The target was a type II toxin-antitoxin system VapC family toxin.

Target sequence: MKRYVLDSYALIAYAKNEKGAEEVAGLLSKALHNEAELFLCVINWGEIYYITLRTQGKDKAELFRATLARYPITIVEANKELTLQAAQFKAFHKMSFADAFAAALAKNRKSVLVTGDKEFKSLESEIKINWL

Starting binder: NEEKEEEILEIIDKAFNELAEASEKNPKKPSEDLINSFIDKIEKKIKNPELKENIRQLLGALKSFGGMSPAQYEVIKEILKKDVREVYKEEDQ

The predicted pose of the binder on its target:
Amino acid sequence: MKRYVLDSYALIAYAKNEKGAEEVAGLLSKALHNEAELFLCVINWGEIYYITLRTQGKDKAELFRATLARYPITIVEANKELTLQAAQFKAFHKMSFADAFAAALAKNRKSVLVTGDKEFKSLESEIKINWL
Amino acid sequence: NEEKEEEILEIIDKAFNELAEASEKNPKKPSEDLINSFIDKIEKKIKNPELKENIRQLLGALKSFGGMSPAQYEVIKEILKKDVREVYKEEDQ
């Protein structure tokens, strides 16, 4: 069974039906049929929440939180080991710390990172990326 | 009873098939009125308060966050059917 890490870009693209949305929906359908495992780092989960809260208000952020919890996505907590790997990516690559956590999770869980965020370009030699 | 589960699953299938058919012509511009109509239809047929809330949340997210495609409708339909099966499994206990 293939393993994928979704970042904030991938989930927002799905929710807004933007470029890559159909590919993410396909992965979600595979997960519902036990043909894929999908992971989201809790840091990236929080990133989606605060972006929604800031741009659309508390009611919609809570709606997004409640509906996301019903999707076949495993939210992975950030422990010291994952944080150390994220810090190493952040130290040597130009990316946000939140993006570094998505990359760290992909490496830690031997998963393909699903994103359209160009900040991950410098990591192609270290992790597998499915570009949206 | 057990008839309720199957009836609810059929209501969900029928509603989402209609929504998917309507979106085939305009996949980038989902109709809020059509989604609201499905919410109203489903709420009149389903009495379980937990299922009603789950349906409102998922369909409300459709209205709030942008356009929908047939693939997204299929994902949401599958989630809702799983929720229905879980609720009626618990009620049998």
């Amino acid at each position: 069974m293939k393993r994928y890490v979704l970042d904030s870009y991938a989930l927002i693209a799905y929710a807004k039906n933007e470029k890559g949305a159909e590919e993410v929906a396909g992965l979600l359908s595979k997960a519902l049929h036990n043909e894929a495992e999908l992971f989201l780092c809790v840091i990236n989960w929080g990133e989606i929440y605060y972006i929604t809260l800031r741009t659309q208000g508390k009611d919609k952020a809570e709606l997004f939180r409640a509906t996301l919890a019903r999707y076949p996505i495993t939210i992975v907590e950030a422990n010291k080991e994952l944080t150390l790997q994220a810090a190493q990516f952040k130290a040597f690559h130009k990316m946000s710390f939140a993006d570094a956590f998505a990359a760290a999770l992909a490496k830690n869980r031997k998963s393909v990172l699903v994103t359209g965020d160009k900040e991950f370009k410098s990591l192609e030699s270290e992790i597998k990326i499915n570009w949206l | 009873n057990e008839e309720k589960e199957e009836e609810i699953l059929e209501i969900i299938d029928k509603a989402f098939n209609e929504l998917a058919e309507a979106s085939e012509k305009n996949p980038k511009k989902p109709s809020e009125d059509l989604i609201n109509s499905f919410i109203d239809k489903i709420e009149k047929k389903i009495k379980n308060p937990e299922l009603k809330e789950n349906i409102r949340q998922l369909l409300g997210a459709l209205k709030s966050f942008g356009g929908m495609s047939p693939a997204q409708y299929e994902v949401i339909k599958e989630i809702l059917k799983k929720d229905v099966r879980e609720v009626y499994k618990e009620e049998d206990q």

Every structure and every effect on binding described here was predicted by computation, not measured.

## Mutant 1: Q57R and F65Y

With Q57R and F65Y, both in helix 3, the binder ranked far worse than the starting design, which remained the baseline. F65 had nestled among target T52, Q56, K60, L63 and F64, whereas Y65 lay against target A15. R57, like Q57, only grazed the target. The added hydroxyl may have suited the original site poorly, though neither edit was tested alone.

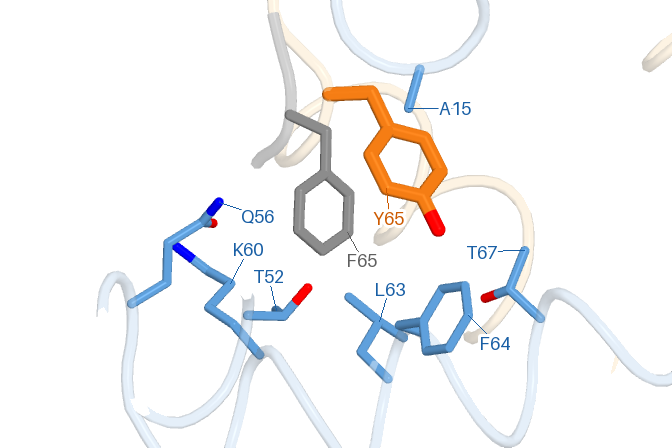
F65Y with target A15, T52, Q56, K60, L63 and F64, showing the old side chain in gray, the new one in orange and target residues in blue. These views use one predicted model apiece and draw its polar contacts as dashes; the description keeps to bonds found in a majority of the models.

## Mutant 2: Q57L and A61I

Computed binding went down with Q57L and A61I in helix 3, and both were dropped. L57 settled on target A66, and I61 kept the alanine's contact with target T67. Although the binder's S64 backbone gained a hydrogen bond to target K60, L58 lost target T67 and F65 lost target F64. The extra hydrophobic bulk may have shifted how the helix sat.

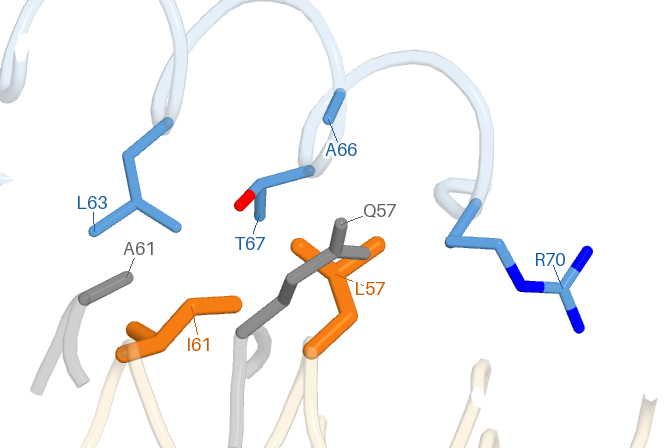
Q57L and A61I beside target L63, A66, T67 and R70.

## Mutant 3: E78Q and I79F

The helix 4 pair E78Q and I79F ranked far worse and was discarded. In the baseline, both positions touched target L32, and I79 also met target R70 and Y71. The mutant could not be placed reliably on the target, so crowding by the phenylalanine ring was only a guess at the cause.

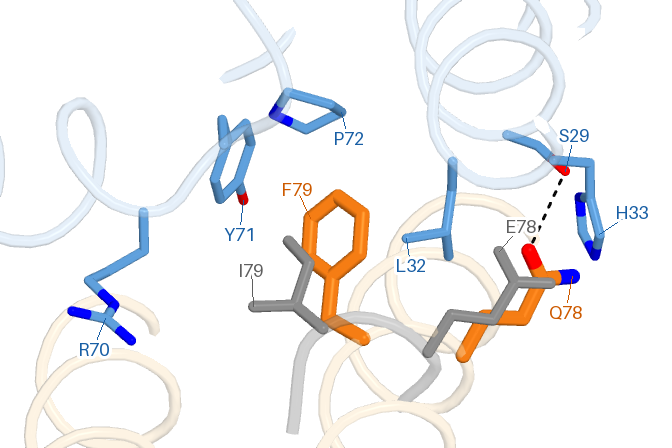
I79F and E78Q with target S29, L32, H33, R70, Y71 and P72.

## Mutant 4: Q57N

Q57N alone left computed binding about the same, and the baseline stood. The shorter amide turned glancing contacts into packing against target L63 and A66, with a backbone hydrogen bond to target T67. Its binder neighbour L58 lost contact with T67, which may have cancelled any gain.

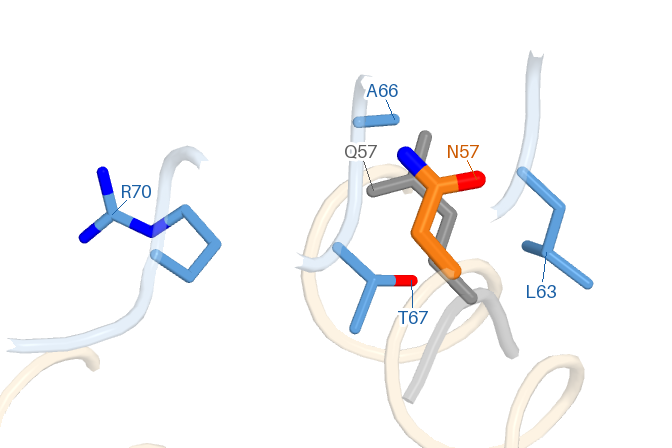
Q57N near target L63, A66, T67 and R70.

## Mutant 5: Q57N and L58Q

Combining Q57N with L58Q gave a mutant that was predicted to bind better, and it became the baseline. L58 had rested on target T67 and R70. Q58 stayed against T67 and hydrogen-bonded to its backbone, which a leucine side chain cannot do, while N57 lay on target L63. Since Q57N alone had been neutral, the gain probably came from L58Q, at least alongside N57.

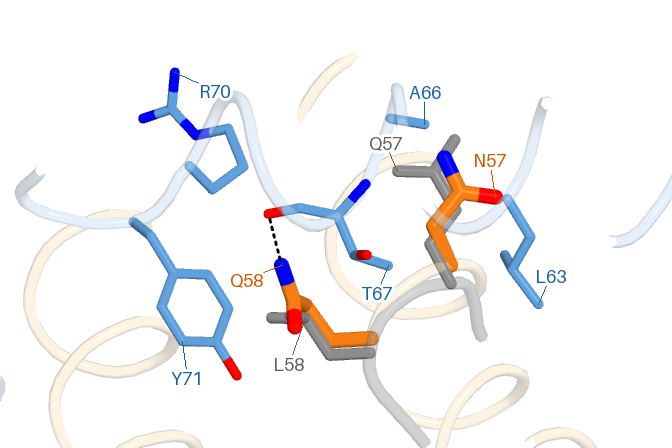
L58Q and Q57N with target L63, A66, T67, R70 and Y71.

## Mutant 6: V75A

Computed binding fell sharply with V75A in helix 4, so the valine stayed. V75 had pressed against target A25 and L28, whereas alanine only skimmed these and target Y14 and L32. Removing two methyl groups probably left this hydrophobic patch underfilled.

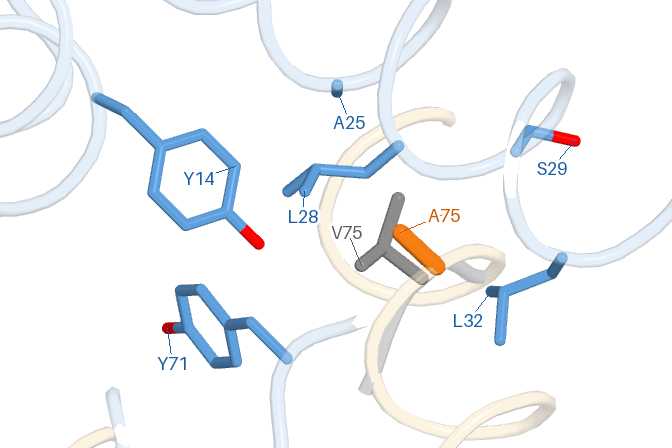
V75A facing target Y14, A25, L28 and L32.

## Mutant 7: M68S and K82R

M68S, in the loop between helices 3 and 4, and K82R, in helix 4, together ranked better and entered the baseline. K82 had made no lasting contact, but R82 hydrogen-bonded to the backbone of target R70, despite their like charges. Position 68 only brushed the target before and after. The new bond was a plausible cause, but the edits were not separated and other contacts shifted too: binder V75 gained target Y14, while binder Q72 lost its hydrogen bond there.

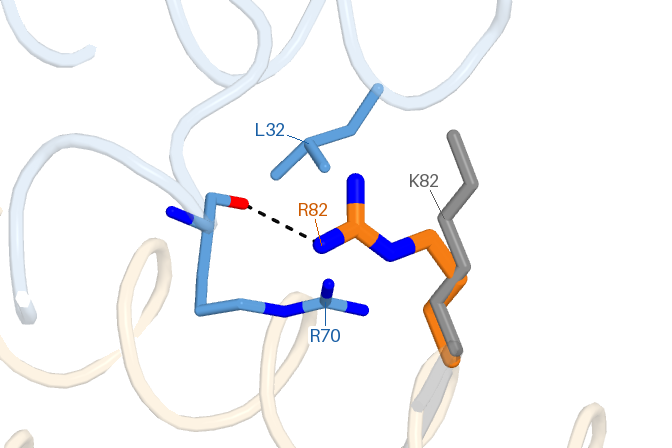
K82R beside target L32 and R70.

## Mutant 8: G67M

Computed binding went up with the loop edit G67M, which was carried forward. Glycine had offered a hydrogen bond between its backbone and that of target A15, whereas methionine laid a flexible, nonpolar side chain against target Y14. Binder Q72 also gained hydrogen bonds to the backbones of Y14 and A15, so the benefit may have combined direct packing with a better seated helix 4.

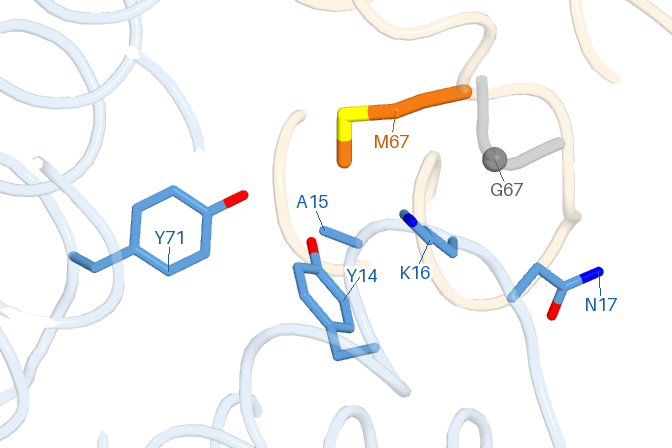
G67M with target Y14, A15, K16, N17 and Y71.

## Mutant 9: M67N and R82I

The mutant carrying M67N and R82I was predicted to bind worse and was set aside. N67 left target Y14 to hydrogen-bond with the backbone of target K16. I82 still touched target L32 but could not bond to the target R70 backbone. Binder Q72 also lost its hydrogen bonds. Either edit could have been responsible.

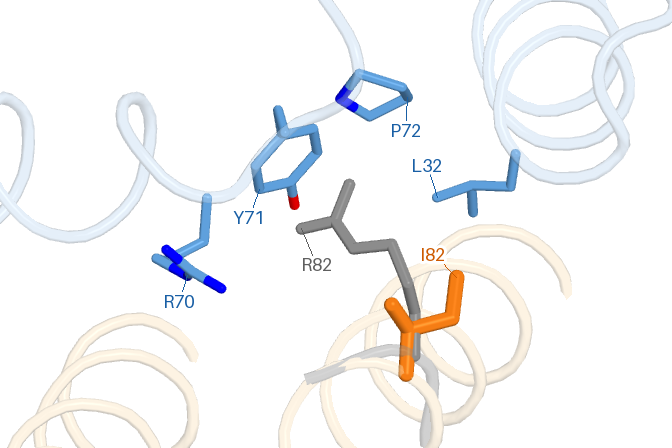
R82I near target L32, R70, Y71 and P72.

## Mutant 10: Q58D

Q58D ranked worse, leaving the baseline as it was. Aspartate formed a salt bridge with target R70 but gave up the glutamine's packing on target T67 and its bond to that backbone. An attractive charge pair apparently did not repay the loss.

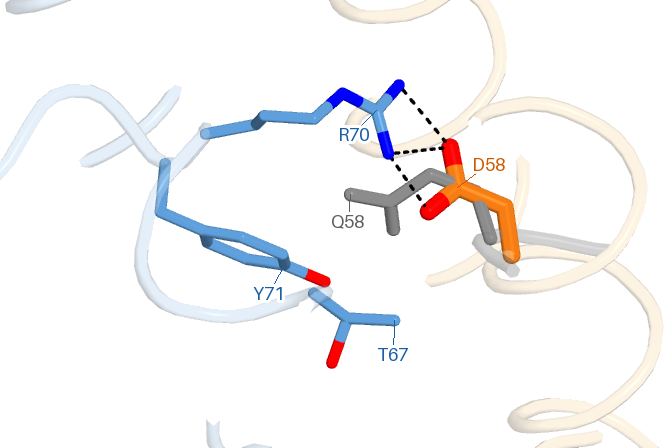
Q58D with target T67, R70 and Y71.

## Mutant 11: F65R and E78R

Introducing F65R and E78R sent computed binding far down, and neither was kept. R65 abandoned the site formed by target Q56, K60, L63 and F64. R78 exchanged a hydrogen bond to target S29 for one to target H33, and also reached target L32. As in mutant 1, losing F65 was the likelier cause, since a charged group is a poor substitute for a packed ring, but that edit was not isolated.

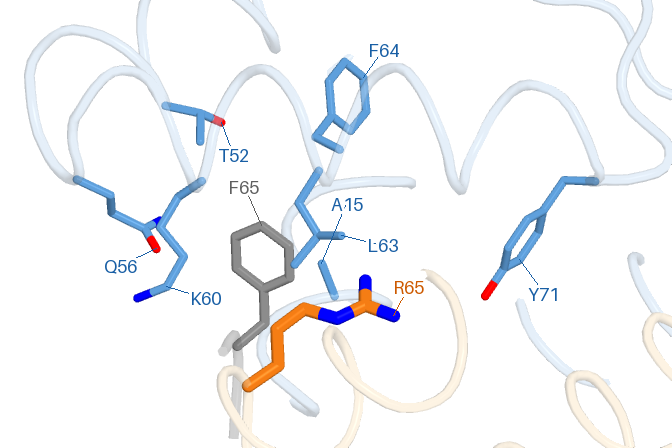
F65R with target A15, Q56, K60, L63, F64 and Y71.

## Mutant 12: V75I

V75I ranked level with the baseline and was not adopted. Isoleucine kept the valine's contacts with target Y14, A25, L28 and Y71 and added S29 and L32, while binder A71 lost target E22. The patch seemed to accept an extra carbon without rewarding it.

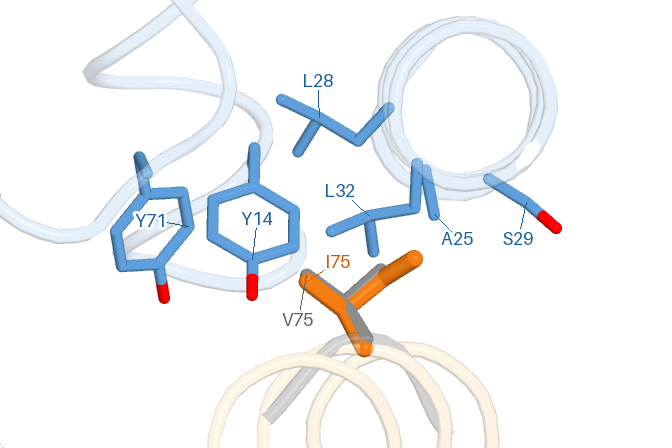
V75I among target Y14, A25, L28, S29, L32 and Y71.

## Mutant 13: Q72E and R82H

With Q72E and R82H in helix 4, the design was predicted to bind worse, and the baseline held. E72 stayed against target Y14 but lost the bonds to the backbones of target Y14 and A15, consistent with glutamate lacking the amide's hydrogen bond donor. H82 made no persistent contact, giving up target L32 and R70. The two losses could not be weighed separately.

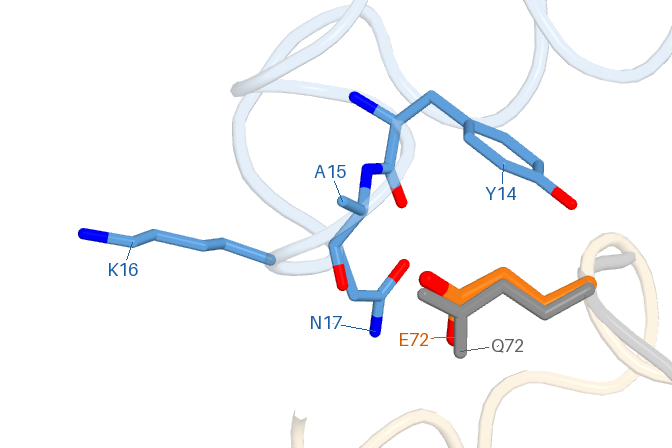
Q72E beside target Y14, A15, K16 and N17.

## Mutant 14: A71F

Computed binding was essentially unchanged by A71F in helix 4, and alanine was retained. Both side chains packed only against target E22, suggesting that the ring found no hydrophobic surface worth covering.

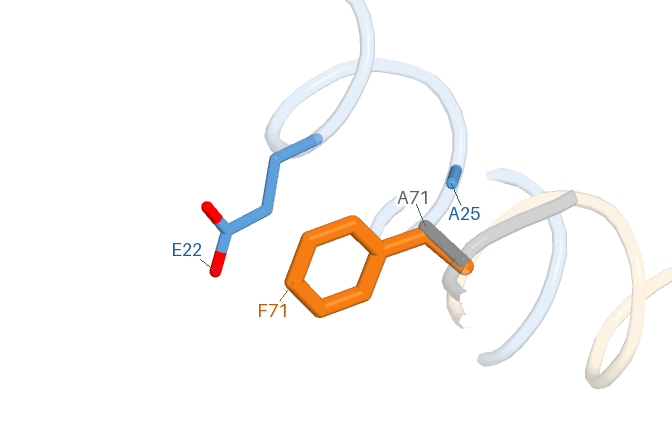
A71F near target E22 and A25.

## Mutant 15: N54E

The helix 3 edit N54E was predicted to bind about as well as the baseline and was not taken up. Glutamate kept the contact with target R70 and added a salt bridge to it, while binder A71 lost target E22. Binder D83 already paired with R70, so another acid may have had little to add.

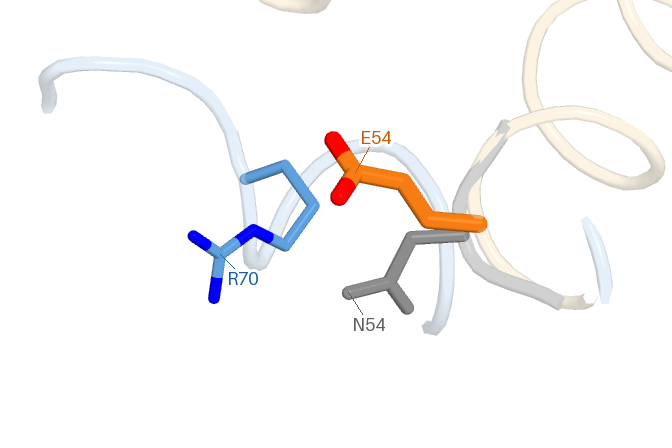
N54E beside target R70.

## Mutant 16: A71I and V75F

Together, A71I and V75F ranked worse and were rejected. I71 touched target A25 as well as E22. F75 kept target L28 and Y71 but moved from Y14 and A25 to L32 and P72, and binder I79 lost target Y71. The ring may have been too large for the valine's place, although a cost from A71I could not be excluded.

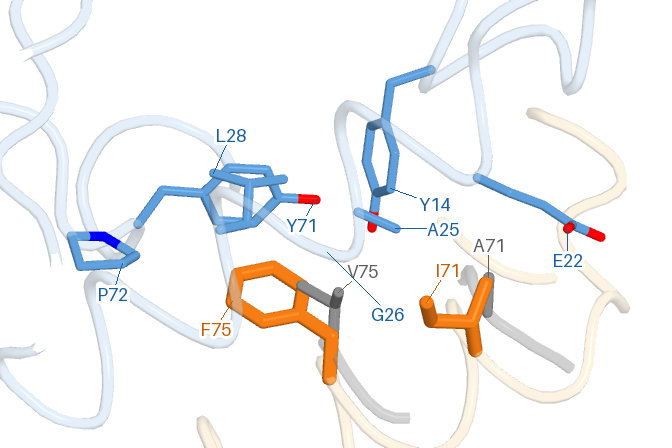
V75F and A71I with target Y14, E22, A25, L28, Y71 and P72.

## Mutant 17: Q58K

Q58K lowered computed binding, so glutamine stayed. Lysine lost target T67 and lay against target R70, bringing two positive charges together. Repulsion may have contributed, but the oppositely charged aspartate had also ranked worse, which pointed to the lost T67 interaction as the shared cause.

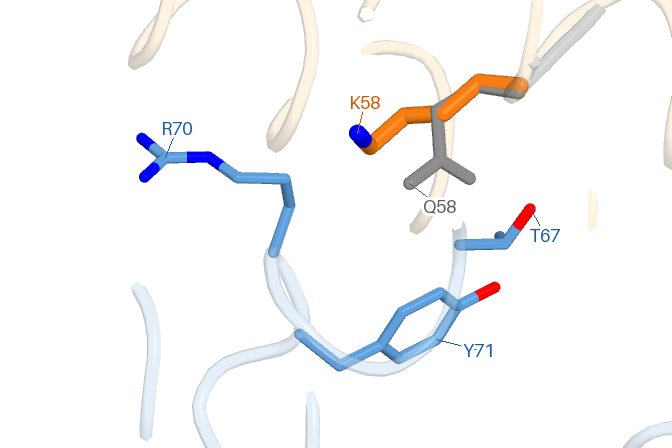
Q58K near target T67, R70 and Y71.

## Mutant 18: N57L and E74T

The ranking hardly moved with N57L in helix 3 and E74T in helix 4, and the baseline was kept. L57 made only light contact where N57 had rested on target L63, and position 74 had no stable target partner either way. Neither position appeared to carry much of the interface.

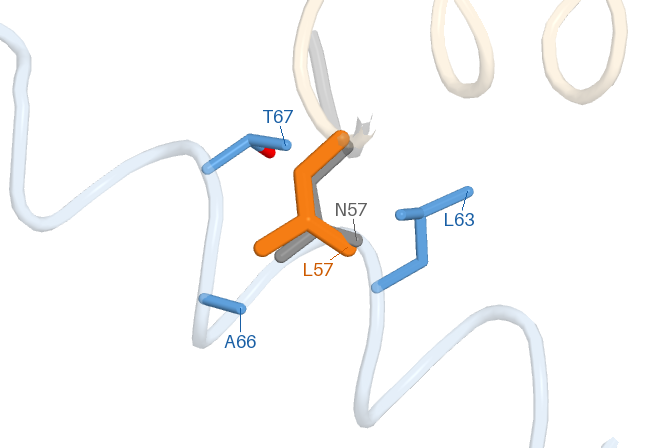
N57L with target L63, A66 and T67.

## Mutant 19: S64K and I79Y

A mutant with S64K in helix 3 and I79Y in helix 4 was predicted to bind far worse and was dropped. K64 kept its backbone hydrogen bond to target K60 and added target L63. Y79 left target R70, reached target L28 and P72, and bonded to the L28 backbone, while binder V75 lost target Y71. The contacts did not readily explain so large a fall, though mutant 3 had also placed a ring at position 79.

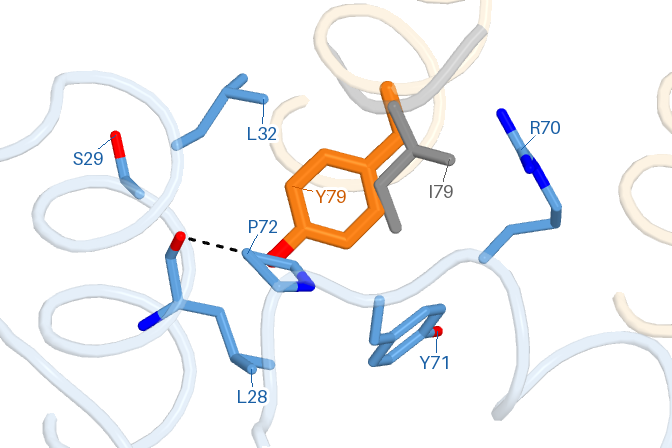
I79Y among target L28, S29, L32, R70, Y71 and P72.

## The final design and what the predictions favored

The best design was mutant 8, which carried Q57N, L58Q, G67M, M68S and K82R and ranked far better than the start, with a confidently predicted interface.

Final binder: NEEKEEEILEIIDKAFNELAEASEKNPKKPSEDLINSFIDKIEKKIKNPELKENIRNQLGALKSFGMSSPAQYEVIKEILKRDVREVYKEEDQ

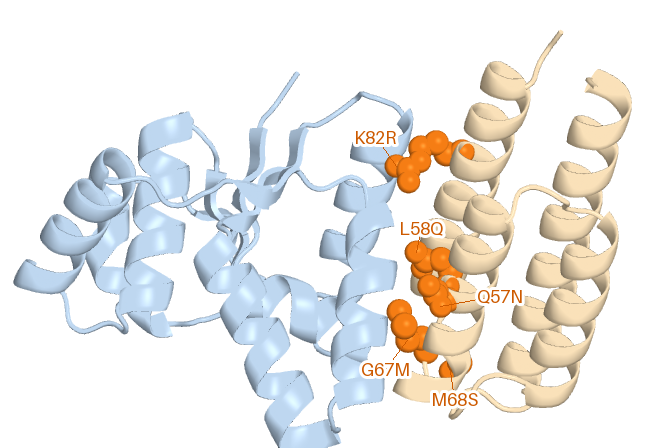
The whole final complex, with the target in pale blue, the binder in pale orange and side chains that differ from the start as orange spheres.

The predictions favored closely fitted nonpolar side chains: binder F65 against target Q56, K60, L63 and F64, binder M67 on target Y14, and binder I79 on target L32, R70 and Y71. Binder position 75 did best with valine or isoleucine over target Y14, A25, L28 and Y71. Single edits supported the choices at 67 and 75, whereas those at 65 and 79 rested on paired edits.

Around this packing, they favored side chains able to donate hydrogen bonds to the target's backbone: binder Q58 to T67, Q72 to Y14 and A15, and R82 to R70, with the clearest evidence for Q58. Binder positions 54, 57, 71 and 74 tolerated some change, and new salt bridges to target R70 brought no gain.

The predictions argued against alanine at binder position 75 and either charge at 58. Less certainly, because the edits came in pairs, they also argued against replacing F65, giving up the donors at 72 and 82, or placing an aromatic ring at 75 or 79.